Side-chain edits in a minibinder against RuvC

The target is the bacterial crossover junction endodeoxyribonuclease RuvC.

Target sequence: MRILGIDPGLAIVGWAIVDFDKDLNPTPVDYGAIITDKELNISTRLKEIYEDMHEIVEKFEPEACGVETLLFYNNAKTAISVGEARGVVLLVLEEYGLPIHDFTPLQVKDAVTGYGKADKKQVQENVKRFCNLESIPKPDDAADALAVAIATSRLV

Starting binder sequence: SEEEEVVAKAKEAVENADTPEKRDKAVELFNELLKLVRKSGDKGYIKKGMALIERLEEKYGHNGQAEMSYMKLRRLLNQ

In silico complex, binder last:
Amino acid sequence: MRILGIDPGLAIVGWAIVDFDKDLNPTPVDYGAIITDKELNISTRLKEIYEDMHEIVEKFEPEACGVETLLFYNNAKTAISVGEARGVVLLVLEEYGLPIHDFTPLQVKDAVTGYGKADKKQVQENVKRFCNLESIPKPDDAADALAVAIATSRLV
Amino acid sequence: SEEEEVVAKAKEAVENADTPEKRDKAVELFNELLKLVRKSGDKGYIKKGMALIERLEEKYGHNGQAEMSYMKLRRLLNQ
Repeated sequence: MRILGIDPGLAIVGWAIVDFDKDLNPTPVDYGAIITDKELNISTRLKEIYEDMHEIVEKFEPEACGVETLLFYNNAKTAISVGEARGVVLLVLEEYGLPIHDFTPLQVKDAVTGYGKADKKQVQENVKRFCNLESIPKPDDAADALAVAIATSRLV
Repeated sequence: SEEEEVVAKAKEAVENADTPEKRDKAVELFNELLKLVRKSGDKGYIKKGMALIERLEEKYGHNGQAEMSYMKLRRLLNQ
């Protein structure tokens, strides 16, 4: 089963396409980050996310997707911009009729490590090991997206 | 030009990208070039950027982040 994982943000959207066998063993097909230029206005940055998301979904044809949800941010501007970017991501996924699963950061950490209070480094090391990666991706938002795909595999 | 300087740096980075960290640096330079060509619309530098990404992958294999830059350059080229 092919699953798309998303770590949303305005500056960086992490994405990962992962194939899972019947035993839920992950095989990463591809992963990366949508990076938008901060010098562009918000609408142009959102359009870039929209265009890149379409290309990813069309190229890889995932069967389901997981998206990390907002929990809490100390900065209201960050919370708003992440929400705007996440809204664009959700719109594209809905246009393709994909089942969409939401995860809190705690749910993703628990799925990957068995411990919802795991730190970011523990999650990334487990992702690297499960996916047999040479290194943790840069930007590491792609590693976060891989973790979301793994979490999604437990529900589908 | 600023584009020519970034292309020169990217060429060197691609030829020497034998570690993941060095490949990450090459991708950073592709993104710098992308910002410049988005402003200029210079199709010559767009094509040079695409060729450098192809070279990186020819030497070191698939790179998903470099492919993101490639897709964006291709979209600009077709405008």

All structures and outcomes described here are model predictions, and none has been checked by experiment.

Step 1 is P20R, in helix 2 of the binder, and the call is that predicted binding goes down. The proline rests against the target's E134 and S135, whereas the arginine makes a hydrogen bond to S135. Nearby, the binder's R23 loses its salt bridge to target E134, and its D24 leaves target K138. The new bond apparently does not make up for the disturbance, and the starting design remains the best so far.

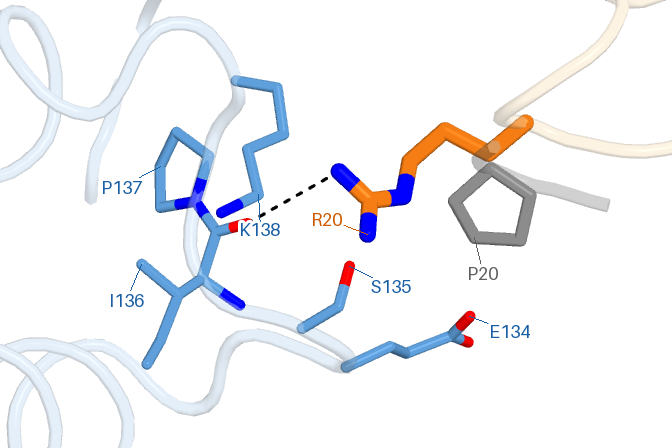
P20R beside target E134, S135 and K138, with the old side chain in gray, the new one in orange and target residues in blue. In every panel, a dashed line is a polar contact in that particular model; the description keeps to bonds found in a majority of the models.

If we introduce R23D in the same helix in step 2, we see much looser predicted binding. The arginine pairs with target E134, but with aspartate the binder has no reliably modelled placement. Repulsion between the acids is a plausible cause, though there are no dependable contacts to confirm it. R23 stays.

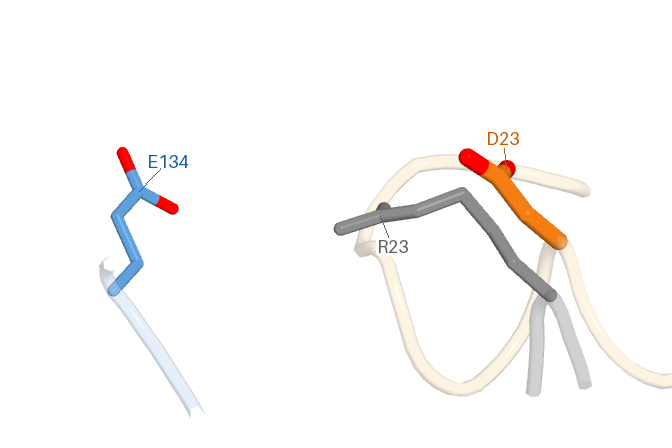
R23D and target E134.

Step 3 enters G64T in binder helix 4, with a favorable effect on predicted binding. The glycine only grazes target D30 and Y31. Threonine packs against W15 and D30 on the target's strands and hydrogen-bonds to D30, so its small, partly polar side chain probably fills space that glycine leaves empty. The gain comes even though binder P20 and R23 lose their contacts with target E134, and D24 its contact with K138. G64T is carried forward.

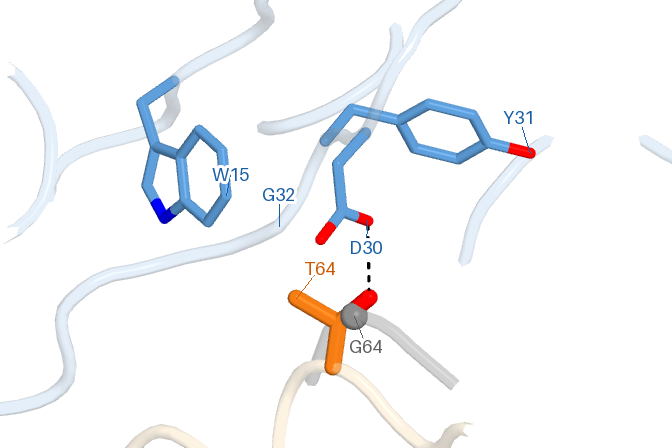
G64T among target W15, D30, Y31 and G32.

For step 4, M71E in helix 4, the call is a steep drop in predicted binding. The methionine lies against E55 on a target helix. Glutamate puts a negative charge next to that acid, probably trading useful packing for repulsion. The edit is discarded.

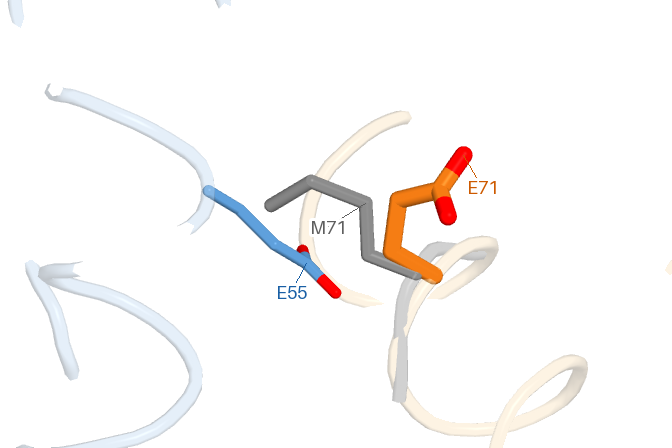
M71E and target E55.

If we instead introduce M71R in step 5, the model gives far looser binding. Arginine might seem a natural partner for target E55, but methionine's packing gives way to a complex that cannot be modelled with confidence. No contacts are available to explain this. Since both charges fare badly, the position may need an uncharged side chain, and M71 stays.

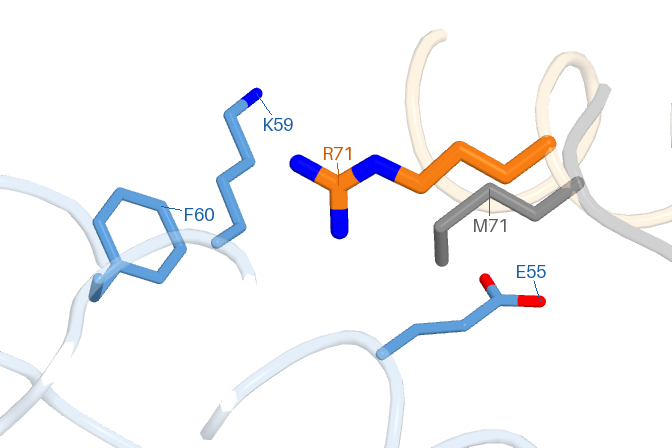
M71R near target E55, K59 and F60.

Step 6 enters K72R, also in helix 4, and the predicted effect on binding is favorable. The lysine forms a salt bridge with target D52. Arginine preserves it and adds a hydrogen bond to the backbone of target I35. Its broad guanidinium group can donate hydrogen bonds in several directions, which likely lets it engage the target's helix and strand together. The best design so far now carries G64T and K72R.

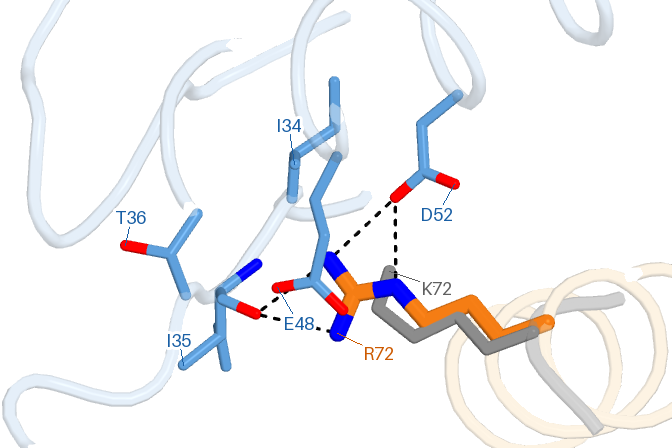
K72R with target I34, I35, E48 and D52.

The call for step 7, R75K, is that predicted binding falls sharply. From helix 4, the arginine forms salt bridges with target E51, D52 and E55 and packs against E51 and E55. Lysine keeps only the bridge to E55. The binder's R74 also loses its bridge to E55, while its R72 gains packing on target E48. The charge is unchanged, so arginine's reach and shape seem to be what this acidic cluster requires. R75 is retained.

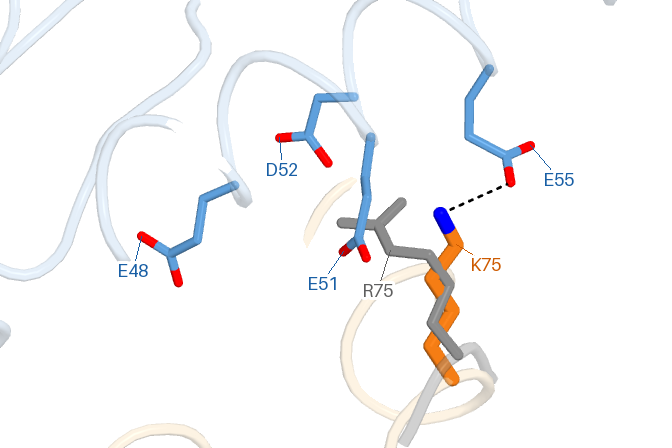
R75K facing target E48, E51, D52 and E55.

If we introduce R38E in helix 2 in step 8, looser binding is expected. The arginine leans on L40 in a target loop and pairs with target E48. Glutamate loses both interactions and brings its own negative charge close to E48, which probably accounts for the decline. New packing between binder M68 and target D52 does not compensate, and R38 stays.

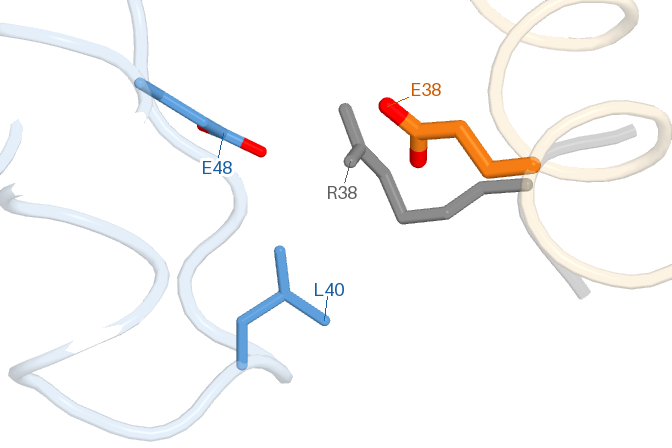
R38E beside target L40 and E48.

Step 9 enters R74I in helix 4, with an unfavorable effect on computed binding. The arginine forms a salt bridge with target E55, while isoleucine finds no lasting partner. Elsewhere, binder H62 stops packing on target D30, binder E67 comes close to that same acid, and T64 loses a hydrogen bond that it makes to the backbone of target Y31 in the best design so far. The missing salt bridge is the simplest explanation, although these shifts may contribute. The edit is dropped.

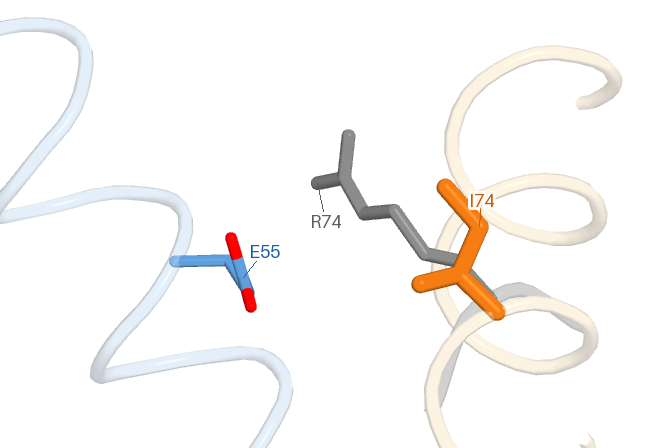
R74I and target E55.

For step 10, M68L in helix 4, the call is a large loss of predicted binding. The methionine sits against target W15, A33 and I34, a hydrophobic patch on the strands. With leucine, the model finds no convincing arrangement of the complex. Leucine is also hydrophobic, but it is shorter and branched, so the fit may depend on methionine's slender, flexible chain. M68 is kept.

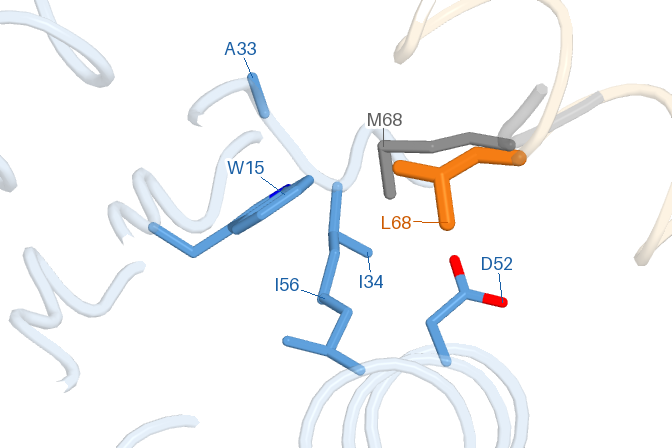
M68L among target W15, A33, I34, D52 and I56.

If we introduce M71W in step 11, we see tighter predicted binding. Methionine packs on target E55, and tryptophan extends that contact to I56. Binder E67 now also packs on target K59, though it lies close to the like-charged D30. A broad, uncharged ring probably covers this face of the target helix well, which agrees with the poor results for glutamate and arginine. M71W joins G64T and K72R in the best design so far.

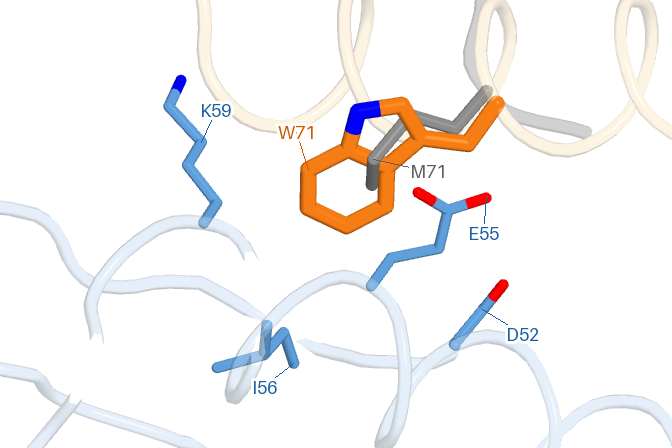
M71W against target D52, E55, I56 and K59.

Step 12 enters W71R, and the predicted effect on binding is strongly unfavorable. Arginine still touches target E55, but it gives up tryptophan's contact with I56 and places a positive charge near target K59. Binder R75 gains packing on E55, while T64, E67 and R74 lose contacts with target Y31, K59 and E55, respectively. With both an acid and a base close by, either charge at position 71 may meet repulsion. W71 stays.

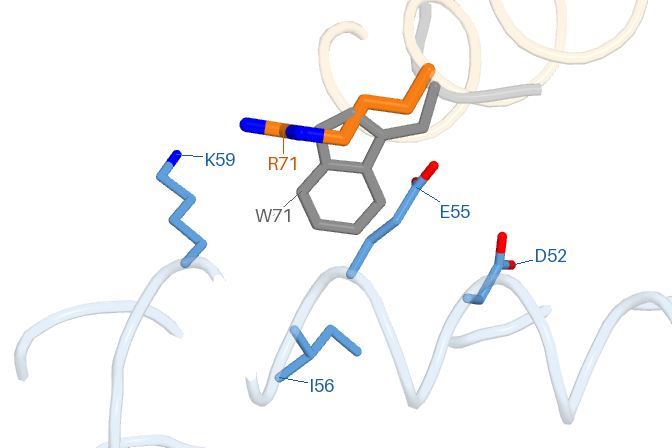
W71R with target D52, E55, I56 and K59.

The call for step 13, R72E, is that predicted binding is far weaker. The arginine bonds to target D52 and the backbone of I35, and the glutamate variant has no trustworthy bound structure. Glutamate can neither pair with an aspartate nor donate arginine's hydrogen bond, and it would probably be repelled by this acidic surface. The edit is discarded.

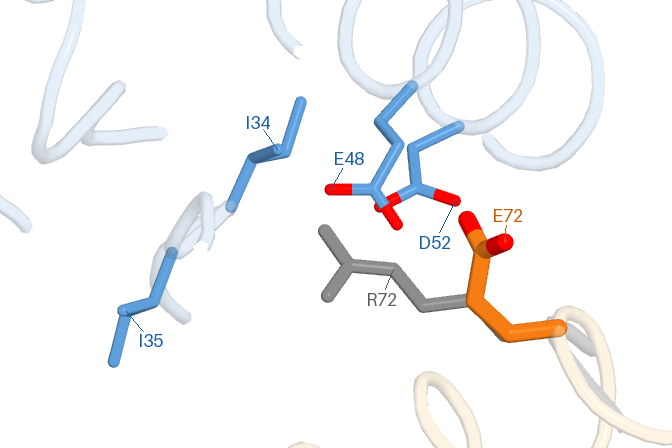
R72E laid onto the earlier design's pose, with target I34, I35, E48 and D52.

If we introduce K35M in helix 2 in step 14, predicted binding holds about steady. The lysine only brushes D37 in a target loop, whereas methionine packs against both D37 and L40. This extra contact brings no clear benefit, perhaps because the loop lies at the rim of the interface. The edit is not carried forward.

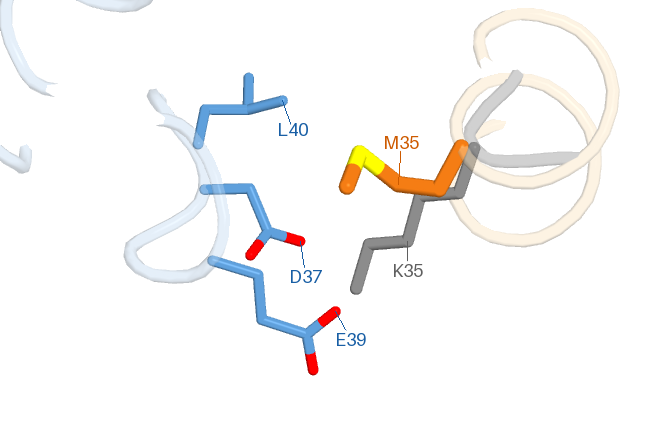
K35M near target D37, E39 and L40.

Step 15 enters D24E, also in helix 2, and the computed effect on binding is roughly neutral. The aspartate has no persistent target contact, while the longer glutamate reaches target K138 and forms a salt bridge. Such a pair may be worth little if it is exposed to water, which competes for both charges. D24 remains.

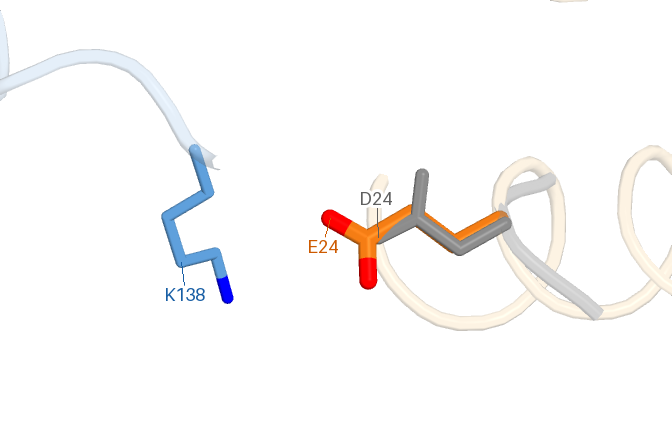
D24E and target K138.

For step 16, R72N, the call is a steep fall in predicted binding. In place of arginine's links to target D52 and I35, the model yields no dependable binding arrangement. Asparagine is neutral, so repulsion cannot be the whole explanation at this position. Together with lysine and glutamate, it suggests a need for a long, positive side chain. R72 is kept.

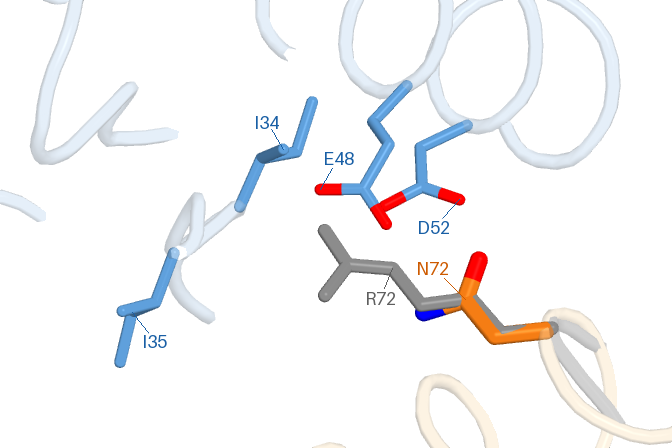
R72N laid onto the earlier design's pose, with target I34, I35, E48 and D52.

If we introduce Q65S in helix 4 in step 17, predicted binding stays about the same. Glutamine hydrogen-bonds to the backbone of target A33, and the shorter serine makes no consistent contact. Binder T64 also loses its bond to the backbone of target Y31. Neither bond appears essential, but the edit offers no gain and Q65 stays.

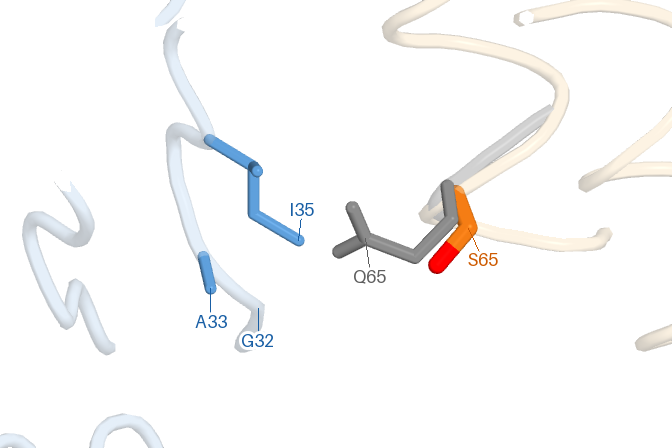
Q65S beside target G32, A33 and I35.

The best design overall carries G64T, M71W and K72R. Its interface is modelled with confidence, and it is predicted to bind far better than the starting design.

Final binder sequence: SEEEEVVAKAKEAVENADTPEKRDKAVELFNELLKLVRKSGDKGYIKKGMALIERLEEKYGHNTQAEMSYWRLRRLLNQ

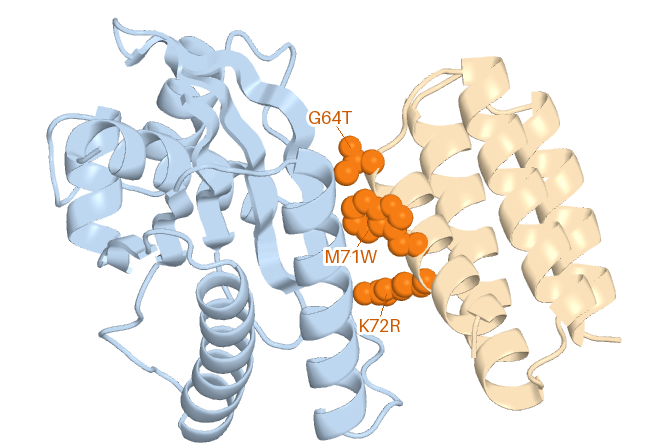
The whole final complex, with the target in pale blue, the binder in pale orange and the side chains that differ from the start as orange spheres.

The predictions favor an interface carried mainly by binder helix 4. Against the target's strands, they favor a small hydrogen-bonding threonine at binder position 64, next to W15 and D30, and a flexible methionine at 68, on W15, A33 and I34. Against the target's helix, position 71 does best with a large, uncharged tryptophan covering E55 and I56. The target's acids call for arginines: binder R72 for D52 and the I35 backbone, R75 for E51, D52 and E55, R74 for E55, and R38, from helix 2, for E48.

The predictions argue against acids at binder positions 23, 38 and 72, either charge at 71, and arginine at 20. They also disfavor shortening the arginines at 72 and 75 or giving up the charge at 74, and even the conservative M68L is costly. Positions 24, 35 and 65 tolerate the edits tried, and a contact gained or lost there makes little difference to predicted binding.